Interviewer: What are the two sequences?

Designer: The target is the flagellar protein FliT from Cerasibacillus: MQAVQVVYELTLDMLHLLQKRQHIERHDVIEQLTHFIEEREQVLRKLSPPYSQDELKIGQKIISLNKLIEQEMYALFTELKQDMKQTKRQRKSTHSYVNPYRSVQTNDGMFMDQKK

The starting design is a 93-residue minibinder: DEEEEEEIEEKIEELLEEIEELIRENNISGSRALRRRFALAQAIVEDAEDDDDDDEESREIKKLAYLMLLRIHRWIKVLVEEEEDEDEEEEEQ

The predicted pose of the binder on its target:
């Protein structure tokens, strides 16, 4: 099979991994992403012009998938950043001393009162 | 293994330098798409460097930042090669 088809399959696998990331531990997601990106790079080195019409057609599909992957990877990055900030805030806000009554209140508490 | 985190930081710095060199050597600083990608690369590095903690989450962020930079680096390479009228796998955006 041509190298461009292998690149396409690796790219599709990457997208599927990212779309299912909520069911996978984050360190595994990142390790698998690393594997896909490295393997894809090695296959890309085998591609050289001129490209056939079939290769160009598959390349356009790869471009579309890469767009989605970049959106998903940026979302993952943002999720990681937000989780870190949340964890650090909770550690530093031990002064919140866990008020159990707040979790029972439904008054405006549906929006989870923000720390003041 | 214990040095994987330090390797990632070094790789991030090297990769960012390669991106800057590609932009400089090819005089393509006028491209709006290229400037957006470079700004994204710098923001990712800045966010990753803000965390000096040595915990697992910090390592994951740095590794993800590195992977995102690898993809930006390839995208910039494609843009440079498009100026030479070559690559068909344009990973545009």
């Amino acid at each position: 099979m041509q190298a461009v088809q292998v690149v396409y399959e690796l790219t599709l696998d990457m997208l599927h991994l990212l779309q299912k990331r909520q069911h996978i531990e984050r360190h595994d997601v990142i390790e698998q992403l690393t594997h896909f990106i490295e393997e894809r790079e090695q296959v890309l080195r085998k591609l050289s012009p001129p490209y056939s019409q079939d290769e160009l057609k598959i390349g356009q599909k790869i471009i579309s998938l890469n767009k989605l992957i970049e959106q998903e990877m940026y979302a993952l990055f943002t999720e990681l950043k937000q989780d870190m900030k949340q964890t650090k805030r909770q550690r530093k806000s031990t002064h919140s001393y866990v008020n159990p009554y707040r979790s029972v209140q439904t008054n405006d508490g549906m929006f989870m009162d923000q720390k003041k | 293994d214990e040095e994987e985190e330090e390797e990632i930081e070094e790789k991030i710095e090297e990769l960012l330098e390669e991106i800057e060199e590609l932009i400089r050597e090819n005089n393509i600083s006028g491209s709006r798409a290229l400037r957006r990608r470079f700004a994204l690369a710098q923001a990712i590095v800045e966010d990753a460097e803000d965390d000096d903690d040595d915990d697992e989450e910090s390592r994951e962020i740095k590794k993800l930042a590195y992977l995102m930079l690898l993809r930006i680096h390839r995208w910039i390479k494609v843009l440079v090669e498009e100026e030479e009228d070559e690559d068909e796998e344009e990973e545009e955006q």

Interviewer: Where do they meet?

Designer: The binder's second and third helices lie against FliT's helices. Binder Ile61, Leu64, Leu67 and Met68 cover a hydrophobic stretch that includes target Ile37, Met73, Phe77 and Leu80, with salt bridges around it. All structures and outcomes here come from computation, not measurement. Each round mutates the best binder so far, the parent sequence.

Interviewer: The opening claim is that Glu56→Asp/Leu67→Ile is predicted to bind better than the parent sequence. Agree?

Designer: Disagree; it's predicted to bind worse. In helix 3, Ile67 keeps leucine's contacts with target Leu33, Thr34 and Ile37 and adds Met73, while position 56 loses only a faint touch on target His27. The contacts don't explain the decline.

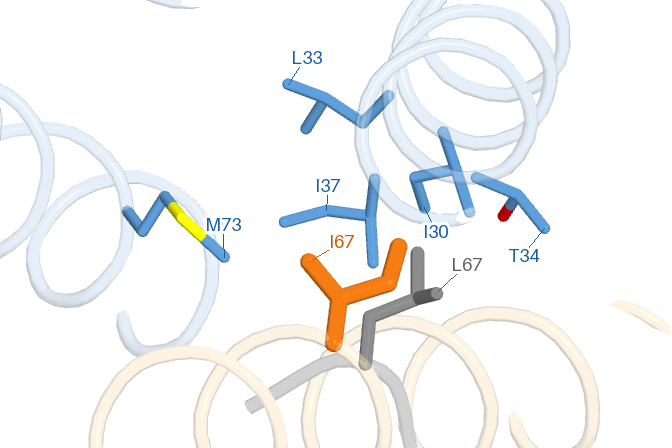
Leu67→Ile near target Leu33, Thr34, Ile37 and Met73, with the old side chain gray, the new one orange and target residues blue. In every panel, a dashed line is a polar contact in that particular model; only those that persist from model to model count as bonds in the text.

Interviewer: What affinity change is expected for Arg71→Gln/Arg74→Gln?

Designer: None to speak of. In helix 3, Arg71 sits near the like charge of target Arg40, whereas Gln71 hydrogen-bonds to it but stops packing on target Ile69 and Met73. Gln74 trades a salt bridge with target Glu41 for hydrogen bonds. The pose shifts, and gains may offset losses.

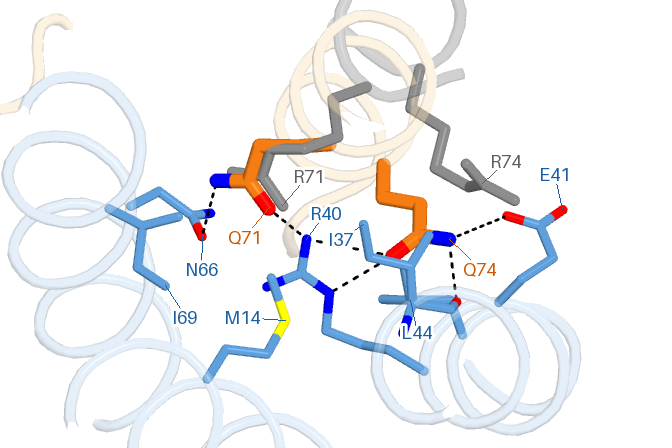
Arg71→Gln/Arg74→Gln near target Arg40, Glu41 and Asn66.

Interviewer: Characterise the predicted effect of Asp51→Glu/Arg71→Asn/Glu82→Leu.

Designer: Favourable: modelled binding improves, and this becomes the parent sequence. Asn71 replaces the like-charge pairing with a hydrogen bond to target Arg40 and keeps the one to Asn66. Loop residue 51 switches its salt bridge from target Lys88 to Lys81, and Leu82 grazes target Tyr51. The pose shifts, bringing binder Trp75 against target Ile63 and Asn66. No single mutation can take the credit.

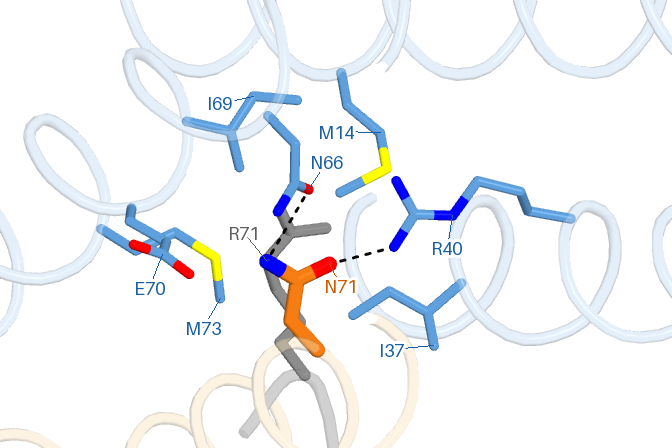
Arg71→Asn near target Arg40 and Asn66.

Interviewer: Would Asn71→Gly/Arg74→Gln change predicted binding?

Designer: No, essentially not. Glycine gives up the hydrogen bonds to target Arg40 and Asn66, but Gln74 bonds to Arg40, Glu41 and the Ile37 backbone, perhaps compensating. The parent sequence stays.

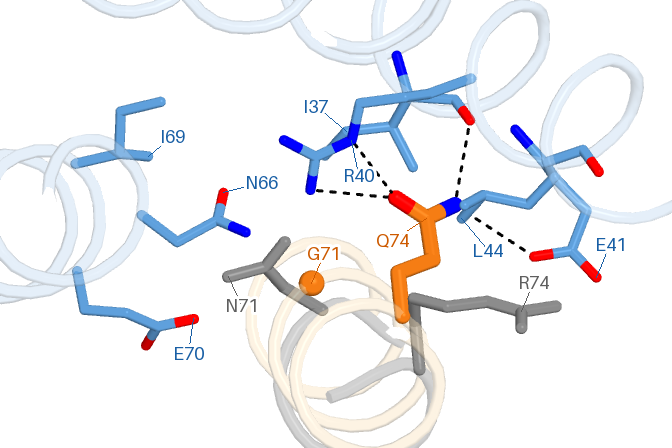
Asn71→Gly/Arg74→Gln near target Ile37, Arg40, Glu41 and Asn66.

Interviewer: Suppose I claim Arg24→His/Asn71→Tyr/Glu81→Asn is a better binder in the model.

Designer: I disagree; it's predicted to be far worse. Tyr71 keeps the hydrogen bonds and adds packing on target Met14, Ile37 and Ile69, though its ring may be too bulky here. Asn81 loses glutamate's hold on target loop residues Pro49 and Tyr51. Position 24, in helix 1, has no steady contact either way.

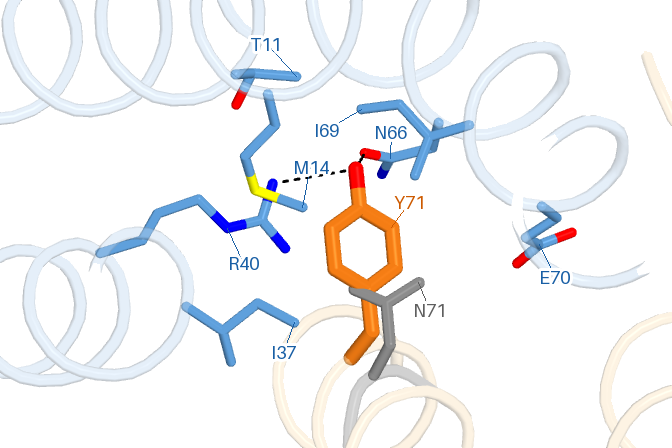
Asn71→Tyr among target Met14, Ile37, Arg40, Asn66 and Ile69.

Interviewer: How should affinity move with Arg24→Glu/Glu60→Thr?

Designer: Hardly at all, by prediction. Thr60, in helix 3, loses the salt bridge to target Arg26 but still packs on Ile30, so that bridge seems dispensable. Position 24 remains off the interface.

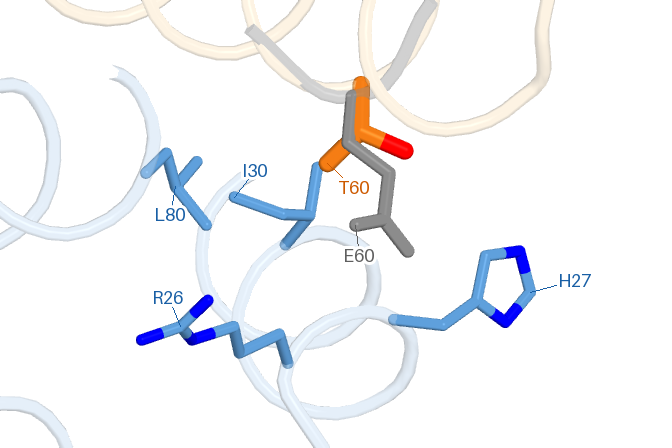
Glu60→Thr near target Arg26 and Ile30.

Interviewer: How would you describe Arg37→Asn/Asp53→Thr/Met68→Tyr?

Designer: Very unfavourable: predicted binding suffers greatly. Flexible Met68 lies against target Met73, Tyr74 and Phe77, whereas the rigid tyrosine keeps only Met73, suggesting a poor fit. Asn37 and Thr53 also lose salt bridges to target Glu70 and Lys88, respectively, so the blame may be shared.

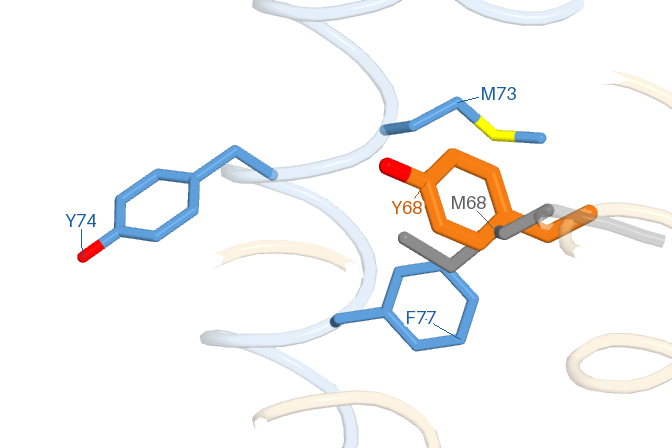
Met68→Tyr beside target Met73, Tyr74 and Phe77.

Interviewer: Would Arg37→Glu/Ile61→Leu bind any differently in the model?

Designer: Yes, more strongly, making it the new parent sequence. Leu61 touches the same target residues as isoleucine: Phe77, Leu80, Lys81 and Met84. In helix 2, Glu37 replaces a salt bridge to target Glu70 with a like charge, which looks unhelpful. Leucine may fit better or favour the helix, but neither mutation appears alone.

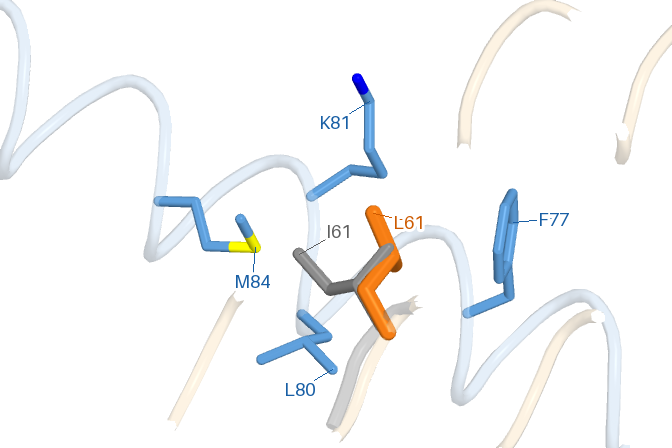
Ile61→Leu against target Phe77, Leu80, Lys81 and Met84.

Interviewer: Agree or disagree: Asp53→Glu/Leu64→Ile improves predicted binding?

Designer: Disagree; it's about equal, and isn't kept. Ile64 retains target Leu76 and Phe77 and adds Ile30, so this hydrophobic patch appears to accept either isomer. In the loop, Glu53 keeps a salt bridge to target Arg91 but loses Lys88.

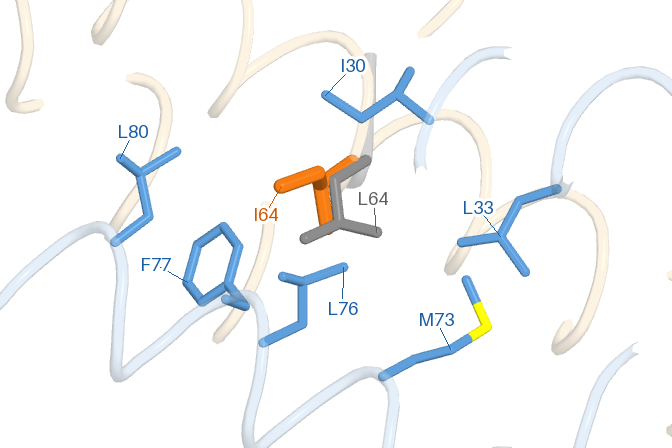
Leu64→Ile near target Ile30, Leu76 and Phe77.

Interviewer: What's the expected affinity change for Glu60→Phe/Lys63→Met/Leu64→His?

Designer: A large decrease. Phe60 loses the salt bridge to target Arg26, Met63 only brushes target Ile30, and the pose shifts. His64 touches more of the target and hydrogen-bonds to the Met73 backbone, but burying a polar ring beside Leu76, Phe77 and Leu80 may be costly.

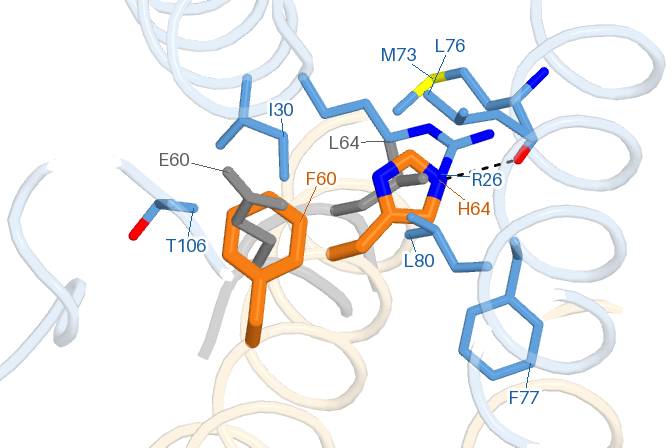
Glu60→Phe/Leu64→His near target Arg26, Ile30, Met73, Leu76, Phe77 and Leu80.

Interviewer: Characterise Asp47→Phe/Glu60→Val/Arg74→Pro.

Designer: Strongly unfavourable for predicted binding. Phe47, in helix 2, meets target Phe77 and Lys81 just as aspartate does. Val60 and Pro74 lose salt bridges to target Arg26 and Glu41, respectively. Other variants tolerate each loss, so I suspect proline distorts helix 3.

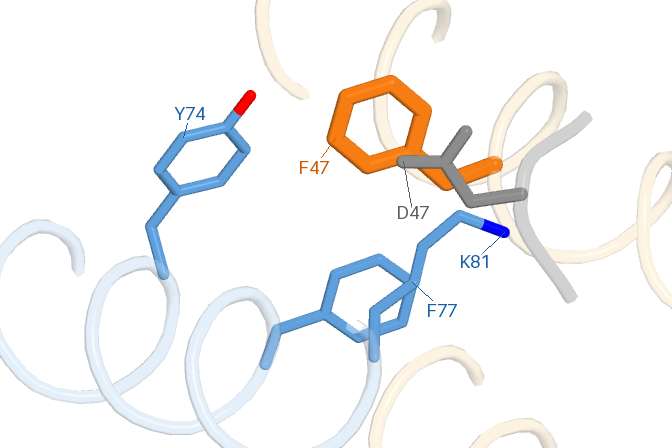
Asp47→Phe near target Phe77 and Lys81.

Interviewer: Would Leu61→Thr/Arg74→Ser alter modelled binding?

Designer: Yes, it weakens. Smaller, more polar Thr61 keeps target Phe77 and Met84 but loses Leu80 and Lys81. Ser74 hydrogen-bonds to target Glu41 but no longer reaches Leu44. Both side chains may be too short to cover their patches.

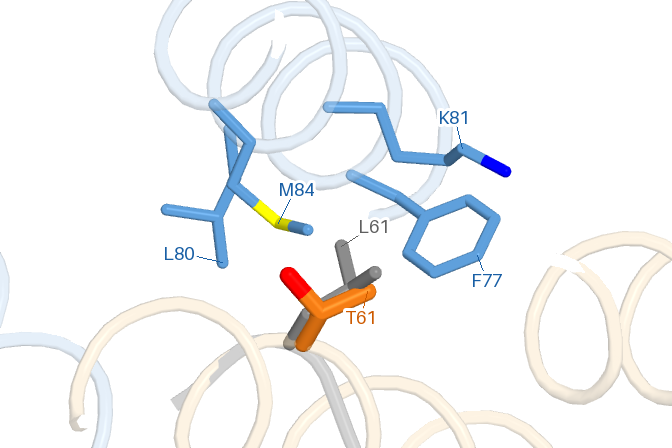
Leu61→Thr near target Phe77, Leu80, Lys81 and Met84.

Interviewer: My claim is that Leu40→Tyr/Glu81→Met beats the parent sequence in predicted binding.

Designer: Disagree; it comes out worse. In helix 2, Tyr40 keeps target Tyr74 and adds a hydrogen bond to the Glu70 backbone. Met81 still packs on target Tyr51 but loses its hydrogen bond and the Pro49 contact. Either that loss or tyrosine's bulk could be responsible.

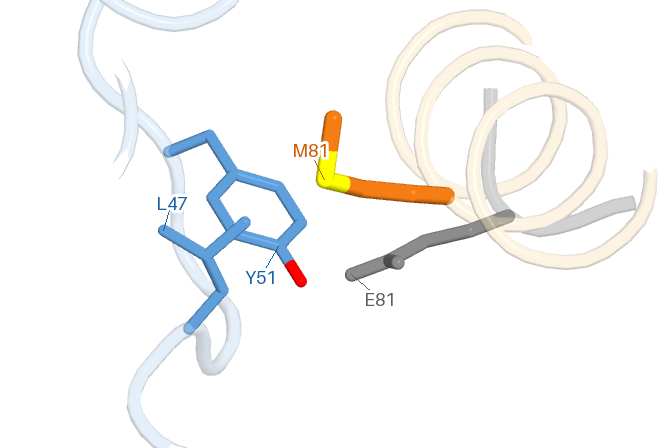
Glu81→Met near target Leu47 and Tyr51, with the old binder laid onto the new pose.

Interviewer: What affinity change do you expect from Asp53→Glu/Leu70→Asp?

Designer: A decrease. Leu70, in helix 3, packs on target Ile37, which aspartate scarcely reaches. Glu53 again loses target Lys88, but that was tolerated earlier, so the likelier cause is putting a charge beside a hydrophobic residue.

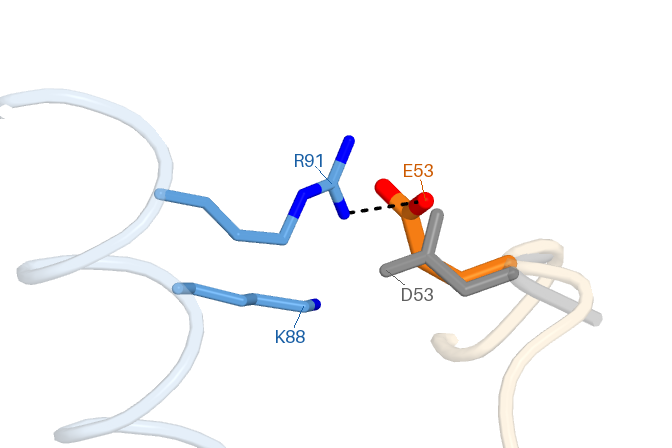
Asp53→Glu near target Lys88 and Arg91.

Interviewer: What is the predicted effect of Asp47→Ser/Asp53→Ser/Leu67→Tyr?

Designer: Very unfavourable, and the complex can't be modelled reliably, so the new contacts are unknown. Tyrosine may not fit where Leu67 meets target Leu33, Thr34 and Ile37. The serines also remove acidic groups near target Lys81, Lys88 and Arg91.

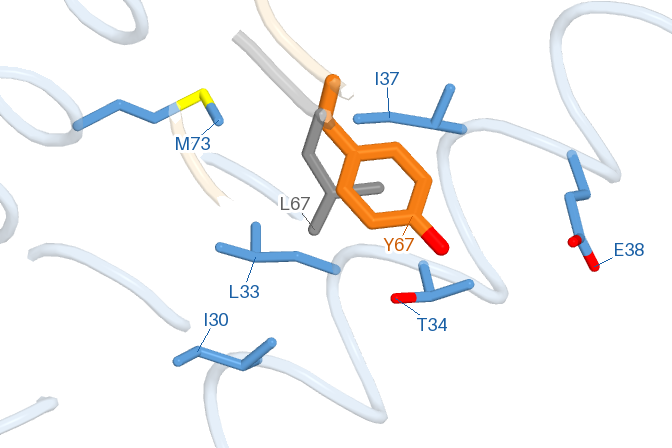
Leu67→Tyr near target Leu33, Thr34 and Ile37, with the variant laid onto the earlier design's pose.

Interviewer: Would Glu81→Gln/Glu89→Gln bind differently?

Designer: Essentially no differently, by prediction. Gln81 loses the hydrogen bond to target Tyr51 and only skims it and Pro49, while position 89 has no steady contact. That bond alone therefore seems unlikely to explain the declines with Asn81 and Met81.

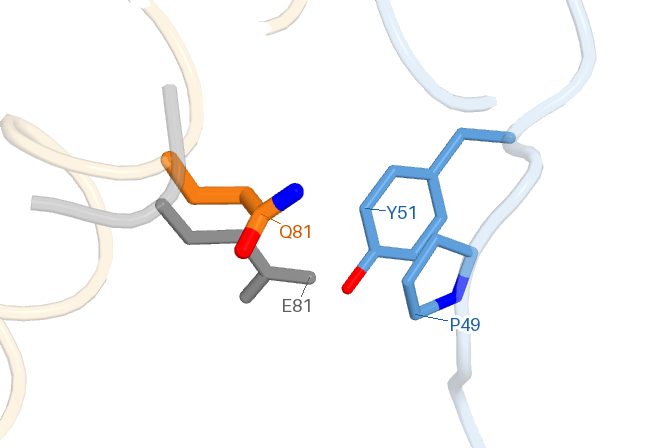
Glu81→Gln beside target Pro49 and Tyr51.

Interviewer: Is Arg36→Met/Glu37→Pro/Arg74→Ala predicted to be a better binder? I'll claim so.

Designer: I disagree; it's predicted to be worse. Met36 loses a salt bridge to target Glu70. Pro37 removes the like charge there but may disturb helix 2, and binder Leu40 loses target Tyr74. Ala74 gives up the bridge to target Glu41 and most of its contact with Leu44.

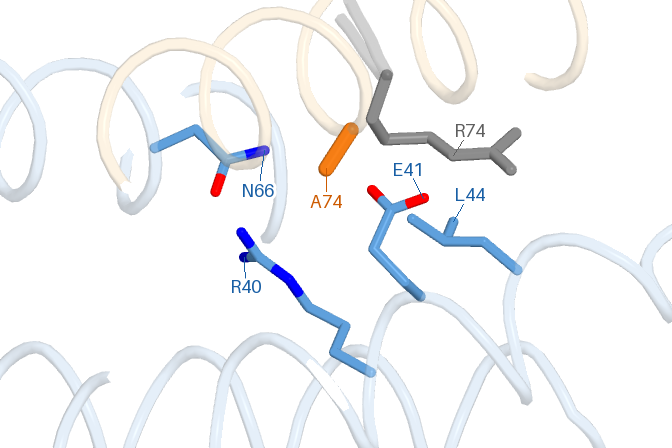
Arg74→Ala near target Arg40, Glu41, Leu44 and Asn66.

Interviewer: What change in affinity is expected for Glu57→Asp/Glu60→Gln?

Designer: None of note. Gln60 loses the salt bridge to target Arg26, but nearby Asp57 picks it up, keeps packing on target Leu80 and Met84, and avoids the like charge of Asp83. The mutations aren't kept.

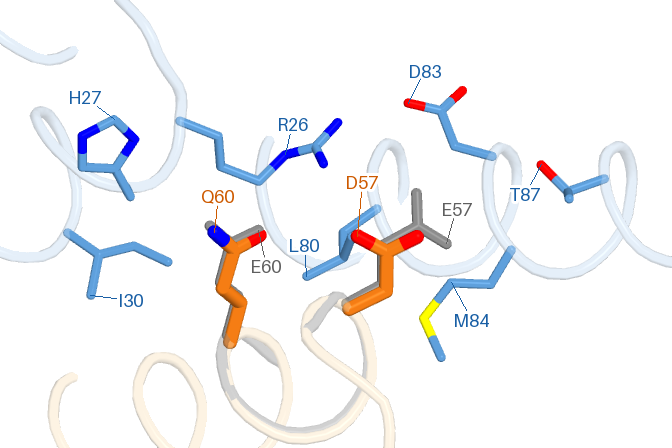
Glu57→Asp/Glu60→Gln near target Arg26, Ile30, Leu80, Asp83 and Met84.

Interviewer: Which design is best overall?

Designer: The one carrying Arg37→Glu/Asp51→Glu/Ile61→Leu/Arg71→Asn/Glu82→Leu, which has a confidently modelled interface and is predicted to bind far better than the start: DEEEEEEIEEKIEELLEEIEELIRENNISGSRALRREFALAQAIVEDAEDEDDDDEESRELKKLAYLMLLNIHRWIKVLVELEEDEDEEEEEQ

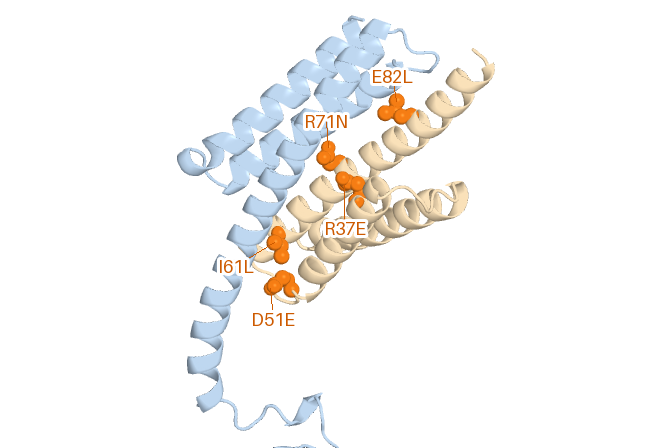
The final complex, with the target pale blue, the binder pale orange and side chains that differ from the start as orange spheres.

Interviewer: So what does this target want from a binder?

Designer: The predictions favour medium-sized hydrophobic side chains along helix 3: Leu61, leucine or isoleucine at 64, and Met68 around target Phe77, with Leu67 and Leu70 against target Ile37. Binder Leu40 and Ile44 flank them from helix 2.

Facing target Arg40 and Asn66, they favour a compact, neutral residue such as Asn71. Binder position 74 suits arginine or glutamine, long enough to reach target Glu41 and Leu44. Acidic loop residues at 51 and 53 complement target Lys88 and Arg91, although individual salt bridges often appear expendable.

They discourage tyrosine at binder positions 40, 67, 68 and 71, polar replacements at 61, 64 and 70, and proline within the helices. Each warning comes from combined mutations, so it remains an inference, and extra contacts alone don't ensure better predicted binding.